# Side-chain changes in a nanobody against an LprI family protein

The target is a lysozyme inhibitor LprI family protein from Burkholderiaceae.

Target sequence: MRYVLILLLLLSAHVRAETREYSQEYQRCIIKGENIDGKAACVTREIGLQKKRLNAVYGKLSVRLSETDRSFLDKVQHDWLTWRDGNYGFLSEHVAGEYVTTRRTSLDFLLNAVYDRADELEVILTELGD

Starting nanobody (VHH), numbered sequentially: QVKLEESGGGLVQAGGSLRLSCAASERYFSFDAMAWFRQAPGAEREFVAVINWNGKKTYYADSVKGRFTISRDNAKVTVYLQMNNLKREDTAVYFCAVAEIFDYRRRLVVASYWGQGTQVTVSS

The predicted pose of the binder on its target:
């Protein structure tokens, strides 16, 4: 009885690490996808949208910063790119497993990384608006 | 939004060389991988070359490997395609694009923000 209550509480808590809200097109595409290649195309399209969002917020932030702070942000962004591409390469080239699984894991990482970076910069942009 | 403008195309004899340039309108261009594609009359657009954001990784279509070199100058916000030993089969409109996704092992290049293209014509 005690263990059943603990299990039900864990299930009902809806504790998900995922706070990302991808586009409505992505959500519809993933549900409708007929095979792994179709689902990979959904992720690929959403990466494009999230890169567009990231670039837009980066541009707004760059205009608001001093030349010195902008230069520092550019350096940090290059470090982020190096990490992102390195980890993508690791997941896509060196992780053992079926091609289908490895491809989805690496594309999902790339999507999540771009989405999260855009969110991080949006928080900073909002704080500068005070 | 990124705007790309290709230049440097023209008429050249077989065995000759051309250097294409692709100028970008936005300074965060240095955060993107960039690609060249080409389209011959009546054919589908095909991949030519891609370069990563810092210029350290490049990949080429088999048909141009050893003859073409992609490079970039992020300070000038420009990508280049050096084309040597040109052949009639290289006649095409050449397009520059942002490579949104690049996975050479899977031969996947997803490109966007296409330029208007520049004509390359290789004569005998």
């Amino acid at each position: 009885m005690r263990y059943v209550l603990i299990l039900l509480l864990l299930l009902s808590a809806h504790v998900r690490a995922e706070t990302r809200e991808y586009s409505q097109e992505y959500q519809r595409c993933i549900i409708k996808g007929e095979n792994i290649d179709g689902k990979a195309a959904c992720v690929t399209r959403e990466i494009g949208l999230q890169k567009k969002r990231l670039n837009a917020v980066y541009g707004k932030l760059s205009v608001r910063l001093s030349e010195t702070d902008r230069s520092f942000l550019d350096k940090v962004q290059h470090d982020w790119l190096t990490w992102r591409d390195g980890n993508y390469g690791f997941l896509s080239e060196h992780v053992a497993g079926e091609y289908v699984t490895t491809r989805r894991t690496s594309l999902d990482f790339l999507l999540n990384a771009v989405y999260d970076r855009a969110d991080e910069l949006e928080v900073i942009l909002t704080e500068l608006g005070d | 939004q990124v705007k790309l403008e290709e230049s440097g195309g023209g008429l050249v004899q077989a065995g000759g060389s051309l250097r294409l340039s692709c100028a970008a309108s936005e300074r965060y261009f240095s955060f993107d991988a960039m690609a060249w594609f080409r389209q011959a009359p009546g054919a589908e657009r095909e991949f030519v070359a891609v370069i990563n954001w810092n210029g350290k990784k490049t990949y080429y279509a088999d048909s141009v490997k050893g003859r073409f070199t992609i490079s970039r100058d992020n300070a000038k916000v420009t990508v280049y395609l050096q084309m040597n030993n040109l052949k009639r089969e290289d006649t095409a409109v050449y397009f520059c694009a942002v490579a949104e996704i690049f996975d050479y092992r899977r031969r996947l290049v997803v490109a966007s923000y296409w330029g208007q293209g520049t004509q390359v014509t290789v004569s005998s």

All structures and effects on binding described here are computed, and none has been tested by experiment.

## CDR1 and CDR3 near target Lys51, Asn55 and Glu93

Y28S changes binder Tyr28, a CDR1 residue that rests against target Asn55. One would expect this variant to bind about as tightly as the starting design, which is retained. Ser28 still contacts target Asn55, suggesting that the aromatic ring offers little that a small polar side chain cannot supply.

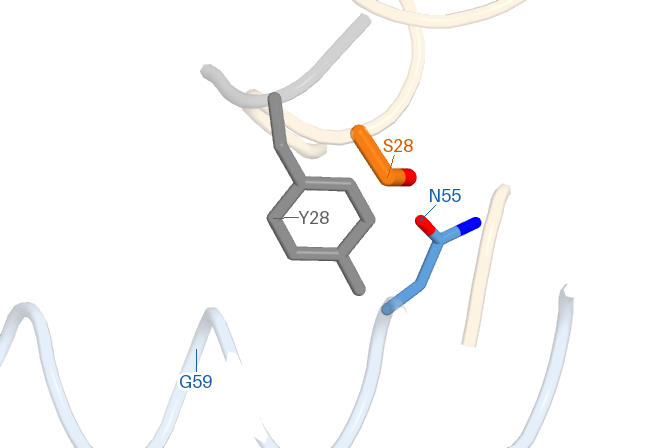
Y28S beside target Asn55 and Gly59, with the old side chain gray, the new one orange and target residues blue. Only one of the repeated predictions is pictured each time, with dashes for its possible hydrogen bonds; the discussion ignores those that don't recur across predictions.

E100R reverses the charge of binder Glu100 in CDR3, which forms a salt bridge and a backbone hydrogen bond with target Lys51. In predicted binding, a large advantage goes to the starting design. The variant cannot be placed reliably on the target, so its contacts are unknown. A plausible cause is that arginine replaces attraction to Lys51 with repulsion, close to the equally positive target Lys52.

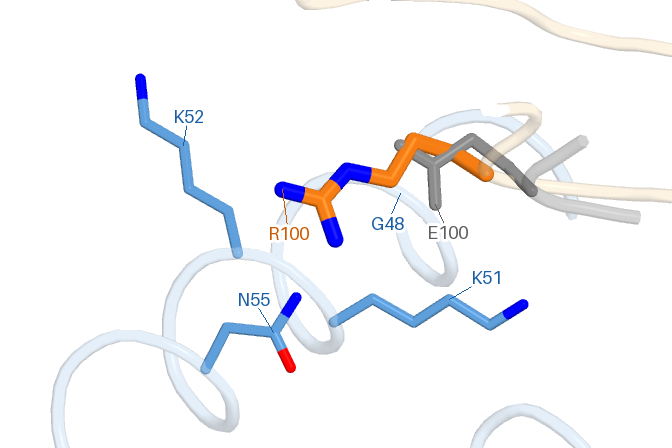
E100R with target Gly48, Lys51, Lys52 and Asn55.

A33P alters binder Ala33, a CDR1 residue without a consistent target contact. Checked in silico, it looks like a wash, and alanine stays. Pro33 only grazes target Lys51. The backbone restriction imposed by proline appears to be tolerated without adding anything useful.

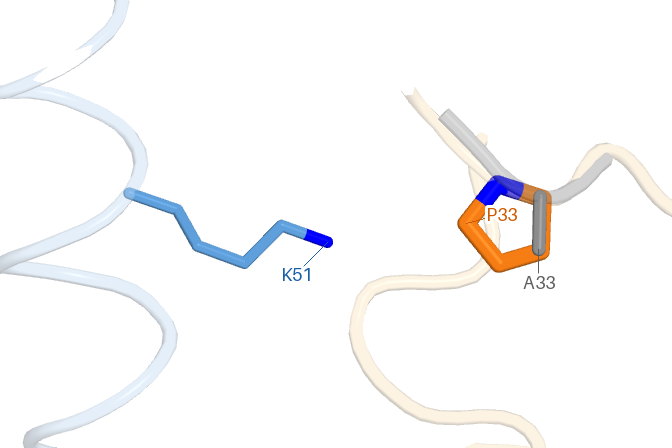
A33P with target Lys51.

R105H replaces binder Arg105 in CDR3, which lies against target Glu93 and hydrogen bonds to its backbone. One would expect about the same affinity as for the starting design, so arginine is kept. His105 also packs against target Glu93 and hydrogen bonds to it, apparently filling much the same role in this arrangement of the loop.

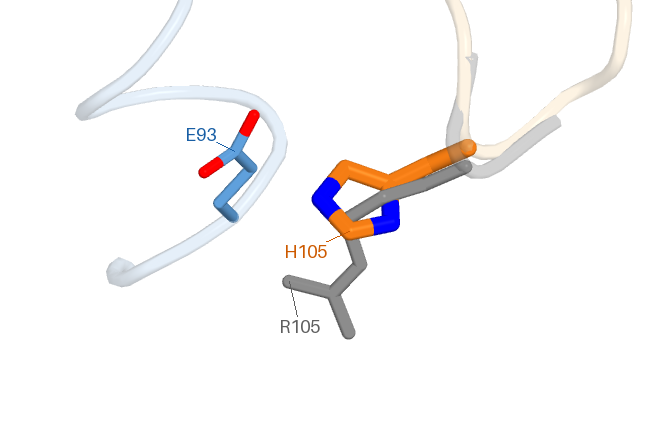
R105H with target Glu93.

Y28T returns to binder Tyr28 and its contact with target Asn55. Against the starting design, the predicted advantage goes to the variant by a wide margin, making it the best design so far. Thr28 packs against target Tyr58 as well as Asn55, while binder Ile101 loses contact with target Thr44. Since serine brought no predicted gain, removing the ring is unlikely to be the whole explanation. Threonine's additional methyl group may fit the helix surface more closely.

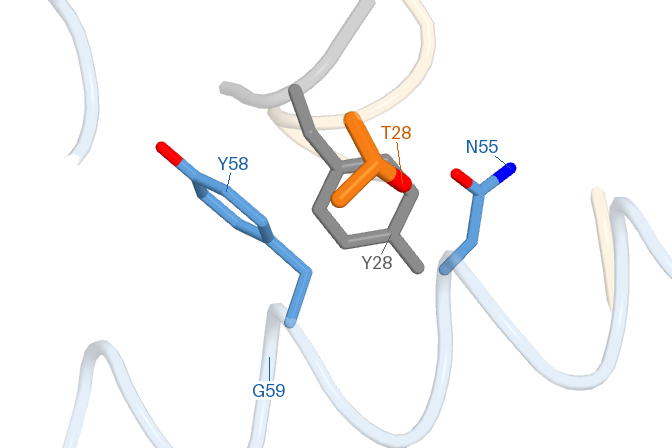
Y28T with target Asn55, Tyr58 and Gly59.

T28Q puts a longer polar side chain in place of binder Thr28, which touches target Asn55 and Tyr58. In silico, this looks like a downgrade from the best design so far, and threonine is retained. Gln28 keeps only the Asn55 contact. Contacts appear elsewhere, including a hydrogen bond from binder Asp32 to target Asn55, but do not seem to compensate. The position probably suits a compact, branched side chain better than a flexible one.

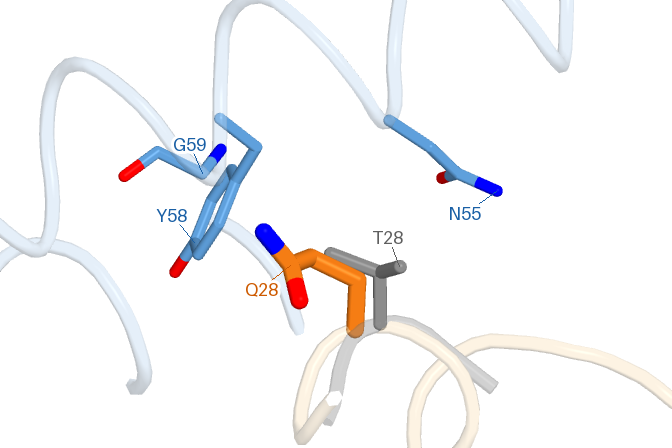
T28Q with target Asn55, Tyr58 and Gly59.

## Central CDR3 and the target surface from Tyr88 to Arg103

L108Q changes binder Leu108, which only brushes target Arg103. One would expect the variant to bind more tightly than the best design so far, and the change is carried forward with Y28T. Gln108 has no persistent target contact, but the loop's other contacts shift. The backbone of binder Phe102 gains a hydrogen bond to target Tyr88, and binder Asp103 now packs against and hydrogen bonds to target Tyr99. Meanwhile, binder Trp53 loses its hydrogen bond to target Asp85, and binder Arg105 its packing against target Glu93. The benefit is probably indirect, with a water-compatible glutamine letting CDR3 settle differently.

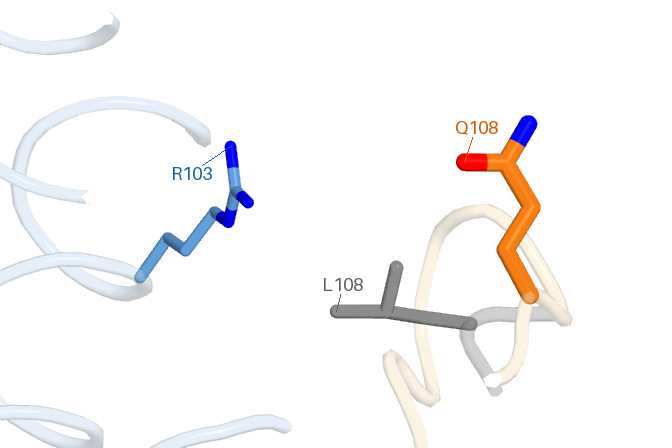
L108Q with target Arg103.

R106Y places an aromatic ring at binder Arg106, which now leans on target Tyr99. In modeled binding, the advantage stays with the best design so far. Tyr106 contacts target Tyr99 and Arg103 and hydrogen bonds to target Thr102. However, the newly acquired contacts of binder Phe102 and Asp103 disappear, so the local gain seems to come at a greater cost to the rest of the loop.

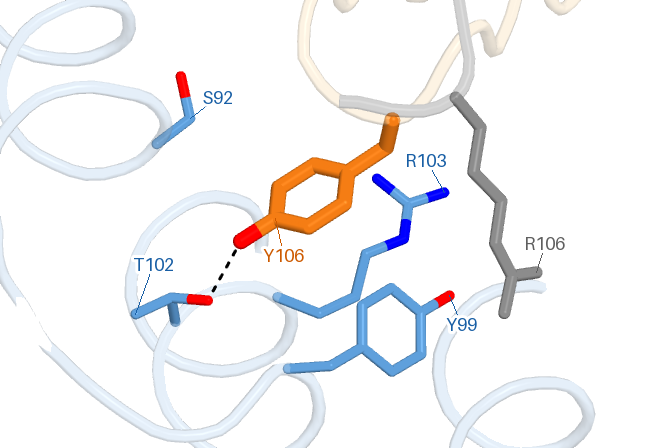
R106Y with target Ser92, Tyr99, Thr102 and Arg103.

D103N removes the charge from binder Asp103, which sits against target Tyr99 and hydrogen bonds to it. Evaluated computationally, it looks like a step down and is not kept. Asn103 leaves Tyr99 and only skims target Tyr88, Ser92 and Glu93. Binder Phe102 and Tyr104 also lose interactions with target Tyr88, although binder Gln108 gains a hydrogen bond to target Arg103. Because the two side chains are similar in size, the carboxylate, a stronger hydrogen bond acceptor than the amide, probably helps position the loop.

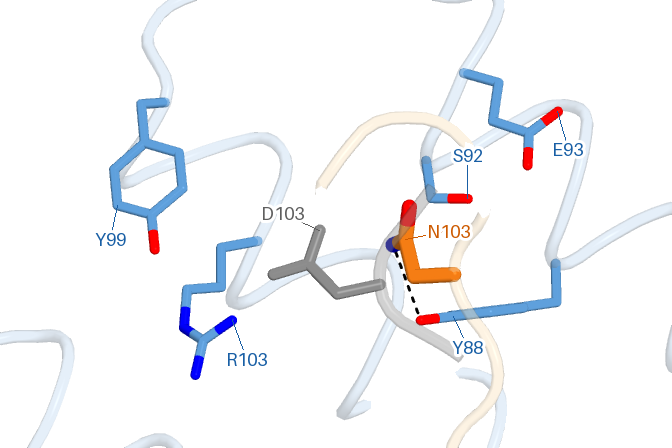
D103N with target Tyr88, Ser92, Glu93, Tyr99 and Arg103.

R105S shortens binder Arg105, which in the best design so far hydrogen bonds to the backbone of target Ser92, Val95 and Gly97 and lies against target Tyr99. One would expect the variant to bind more weakly, and arginine stays. Ser105 makes no lasting target contact, and binder Asp103 loses its hold on target Tyr99. Serine is presumably too short to reach the backbone carbonyls that the guanidinium group can bridge.

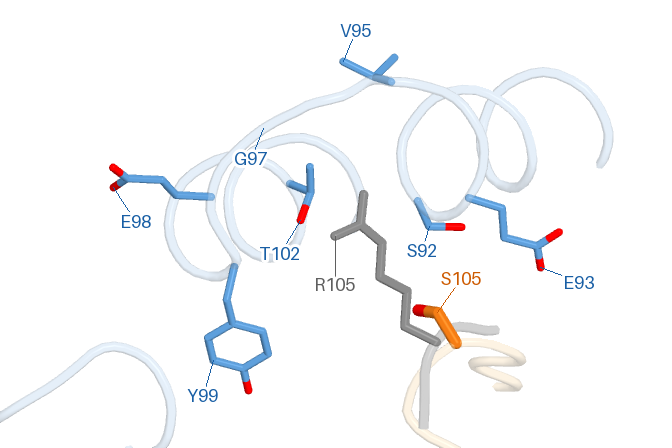
R105S with target Ser92, Val95, Gly97, Tyr99 and their neighbors.

## The CDR3 flanks and the target helix from Thr44 to Lys52

I101V trims binder Ile101, which packs against target Ile47 and Leu107. In silico, it looks about even with the best design so far, so isoleucine remains. Val101 keeps these contacts and adds target Thr44. Elsewhere, binder Arg106 gains a salt bridge to target Asp37, while binder Asp103 and Tyr104 lose some packing. Either branched aliphatic residue appears adequate for this hydrophobic patch.

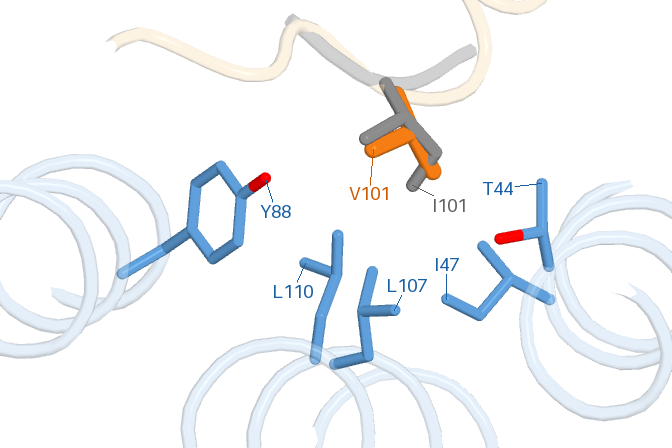
I101V with target Thr44, Ile47, Tyr88, Leu107 and Leu110.

E100Y substitutes a neutral aromatic residue for binder Glu100, a salt bridge partner of target Lys51. The predicted advantage lies heavily with the best design so far. Tyr100 lies along target Ile47, Gly48 and Lys51, but the salt bridge is gone. Despite some new contacts elsewhere, binder Ile101 parts from target Leu107, and binder Asp103 from target Tyr99. Together with E100R, this suggests that the site needs a negative charge and that added packing cannot replace it.

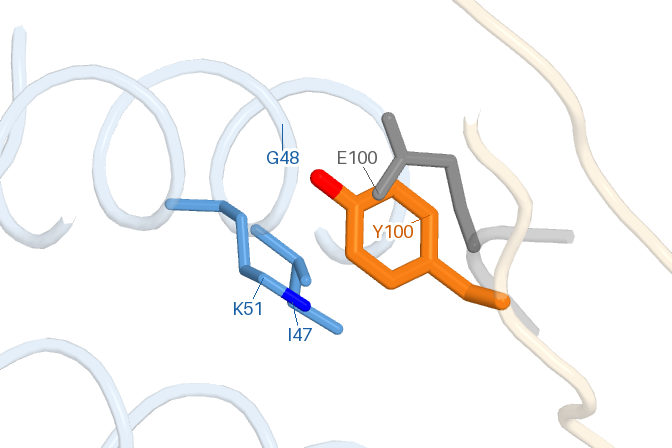
E100Y with target Ile47, Gly48 and Lys51.

Y113F removes the hydroxyl from binder Tyr113, which touches target Lys52. Checked by computation, the change looks neutral and is not adopted. Phe113 has no regular contact with the target, which implies that the packing against Lys52 contributes little.

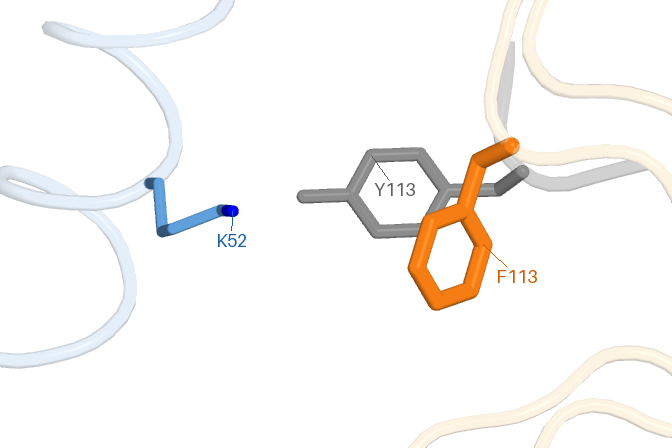
Y113F with target Lys52.

## Side chains facing target Tyr58 and Tyr99

F31M replaces binder Phe31 in CDR1, which nestles among target Tyr58, Gln77, His78 and Leu81. One would expect weaker binding than for the best design so far, and phenylalanine is retained. Met31 loses target His78 while keeping the other contacts. A flexible thioether probably fills this space between helices less well than a flat, rigid ring.

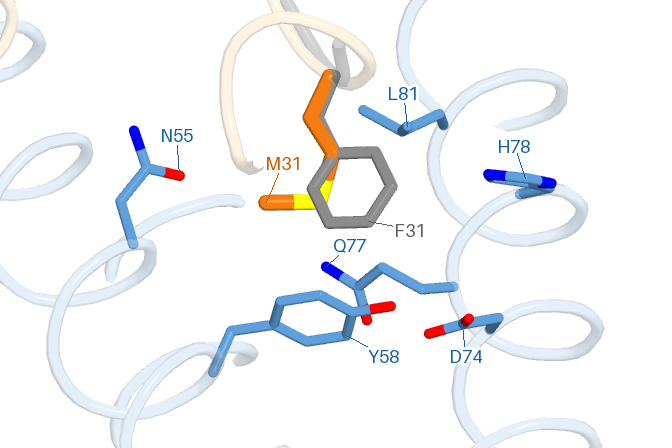
F31M with target Tyr58, Gln77, His78, Leu81 and their neighbors.

R105L puts a nonpolar residue at binder Arg105, which contacts target Tyr99 and hydrogen bonds to the target backbone at Ser92, Val95 and Gly97. For computed binding, the advantage goes to the best design so far. Leu105 rests only against target Glu93, and the hydrogen bonds of binder Phe102 and Asp103 are lost. With serine also unfavorable and histidine tolerated before Y28T and L108Q, the position seems to need both reach and hydrogen bond donors.

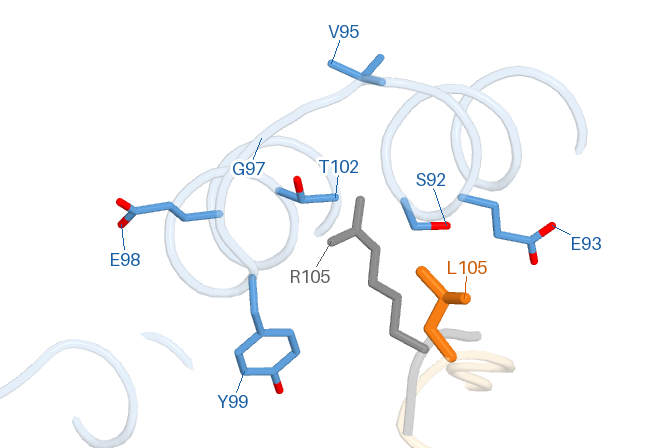
R105L with target Ser92, Glu93, Val95, Gly97, Tyr99 and their neighbors.

## The interface as a whole

The best design overall carries Y28T and L108Q. It is predicted to bind far better than the starting nanobody, and its interface is modeled with confidence.

Final sequence: QVKLEESGGGLVQAGGSLRLSCAASERTFSFDAMAWFRQAPGAEREFVAVINWNGKKTYYADSVKGRFTISRDNAKVTVYLQMNNLKREDTAVYFCAVAEIFDYRRRQVVASYWGQGTQVTVSS

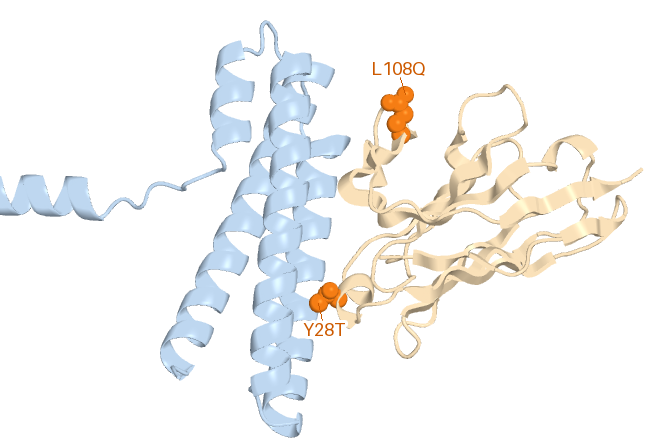
The final complex, with the target pale blue, the binder pale orange and the side chains from Y28T and L108Q as orange spheres.

Along the target helices, the predictions favor an acidic binder residue at position 100, paired with target Lys51. They also favor an aromatic ring at binder position 31, among target Tyr58, Gln77, His78 and Leu81, and a compact, branched threonine at 28, beside target Asn55. Binder position 101 accepts either isoleucine or valine against target Ile47 and Leu107.

In the binder's central CDR3, the models favor Asp103 hydrogen bonded to target Tyr99, a long donor such as Arg105 reaching the target backbone, and arginine over tyrosine at 106. Polar glutamine is preferred to leucine at 108, even without a steady contact of its own.

The predictions argue against removing the negative charge at binder positions 100 or 103, giving up the ring at 31, or making 105 short or nonpolar. They also caution against judging a change by its own contacts, since a side chain can touch more of the target while its neighbors lose their hydrogen bonds to target Tyr88 and Tyr99.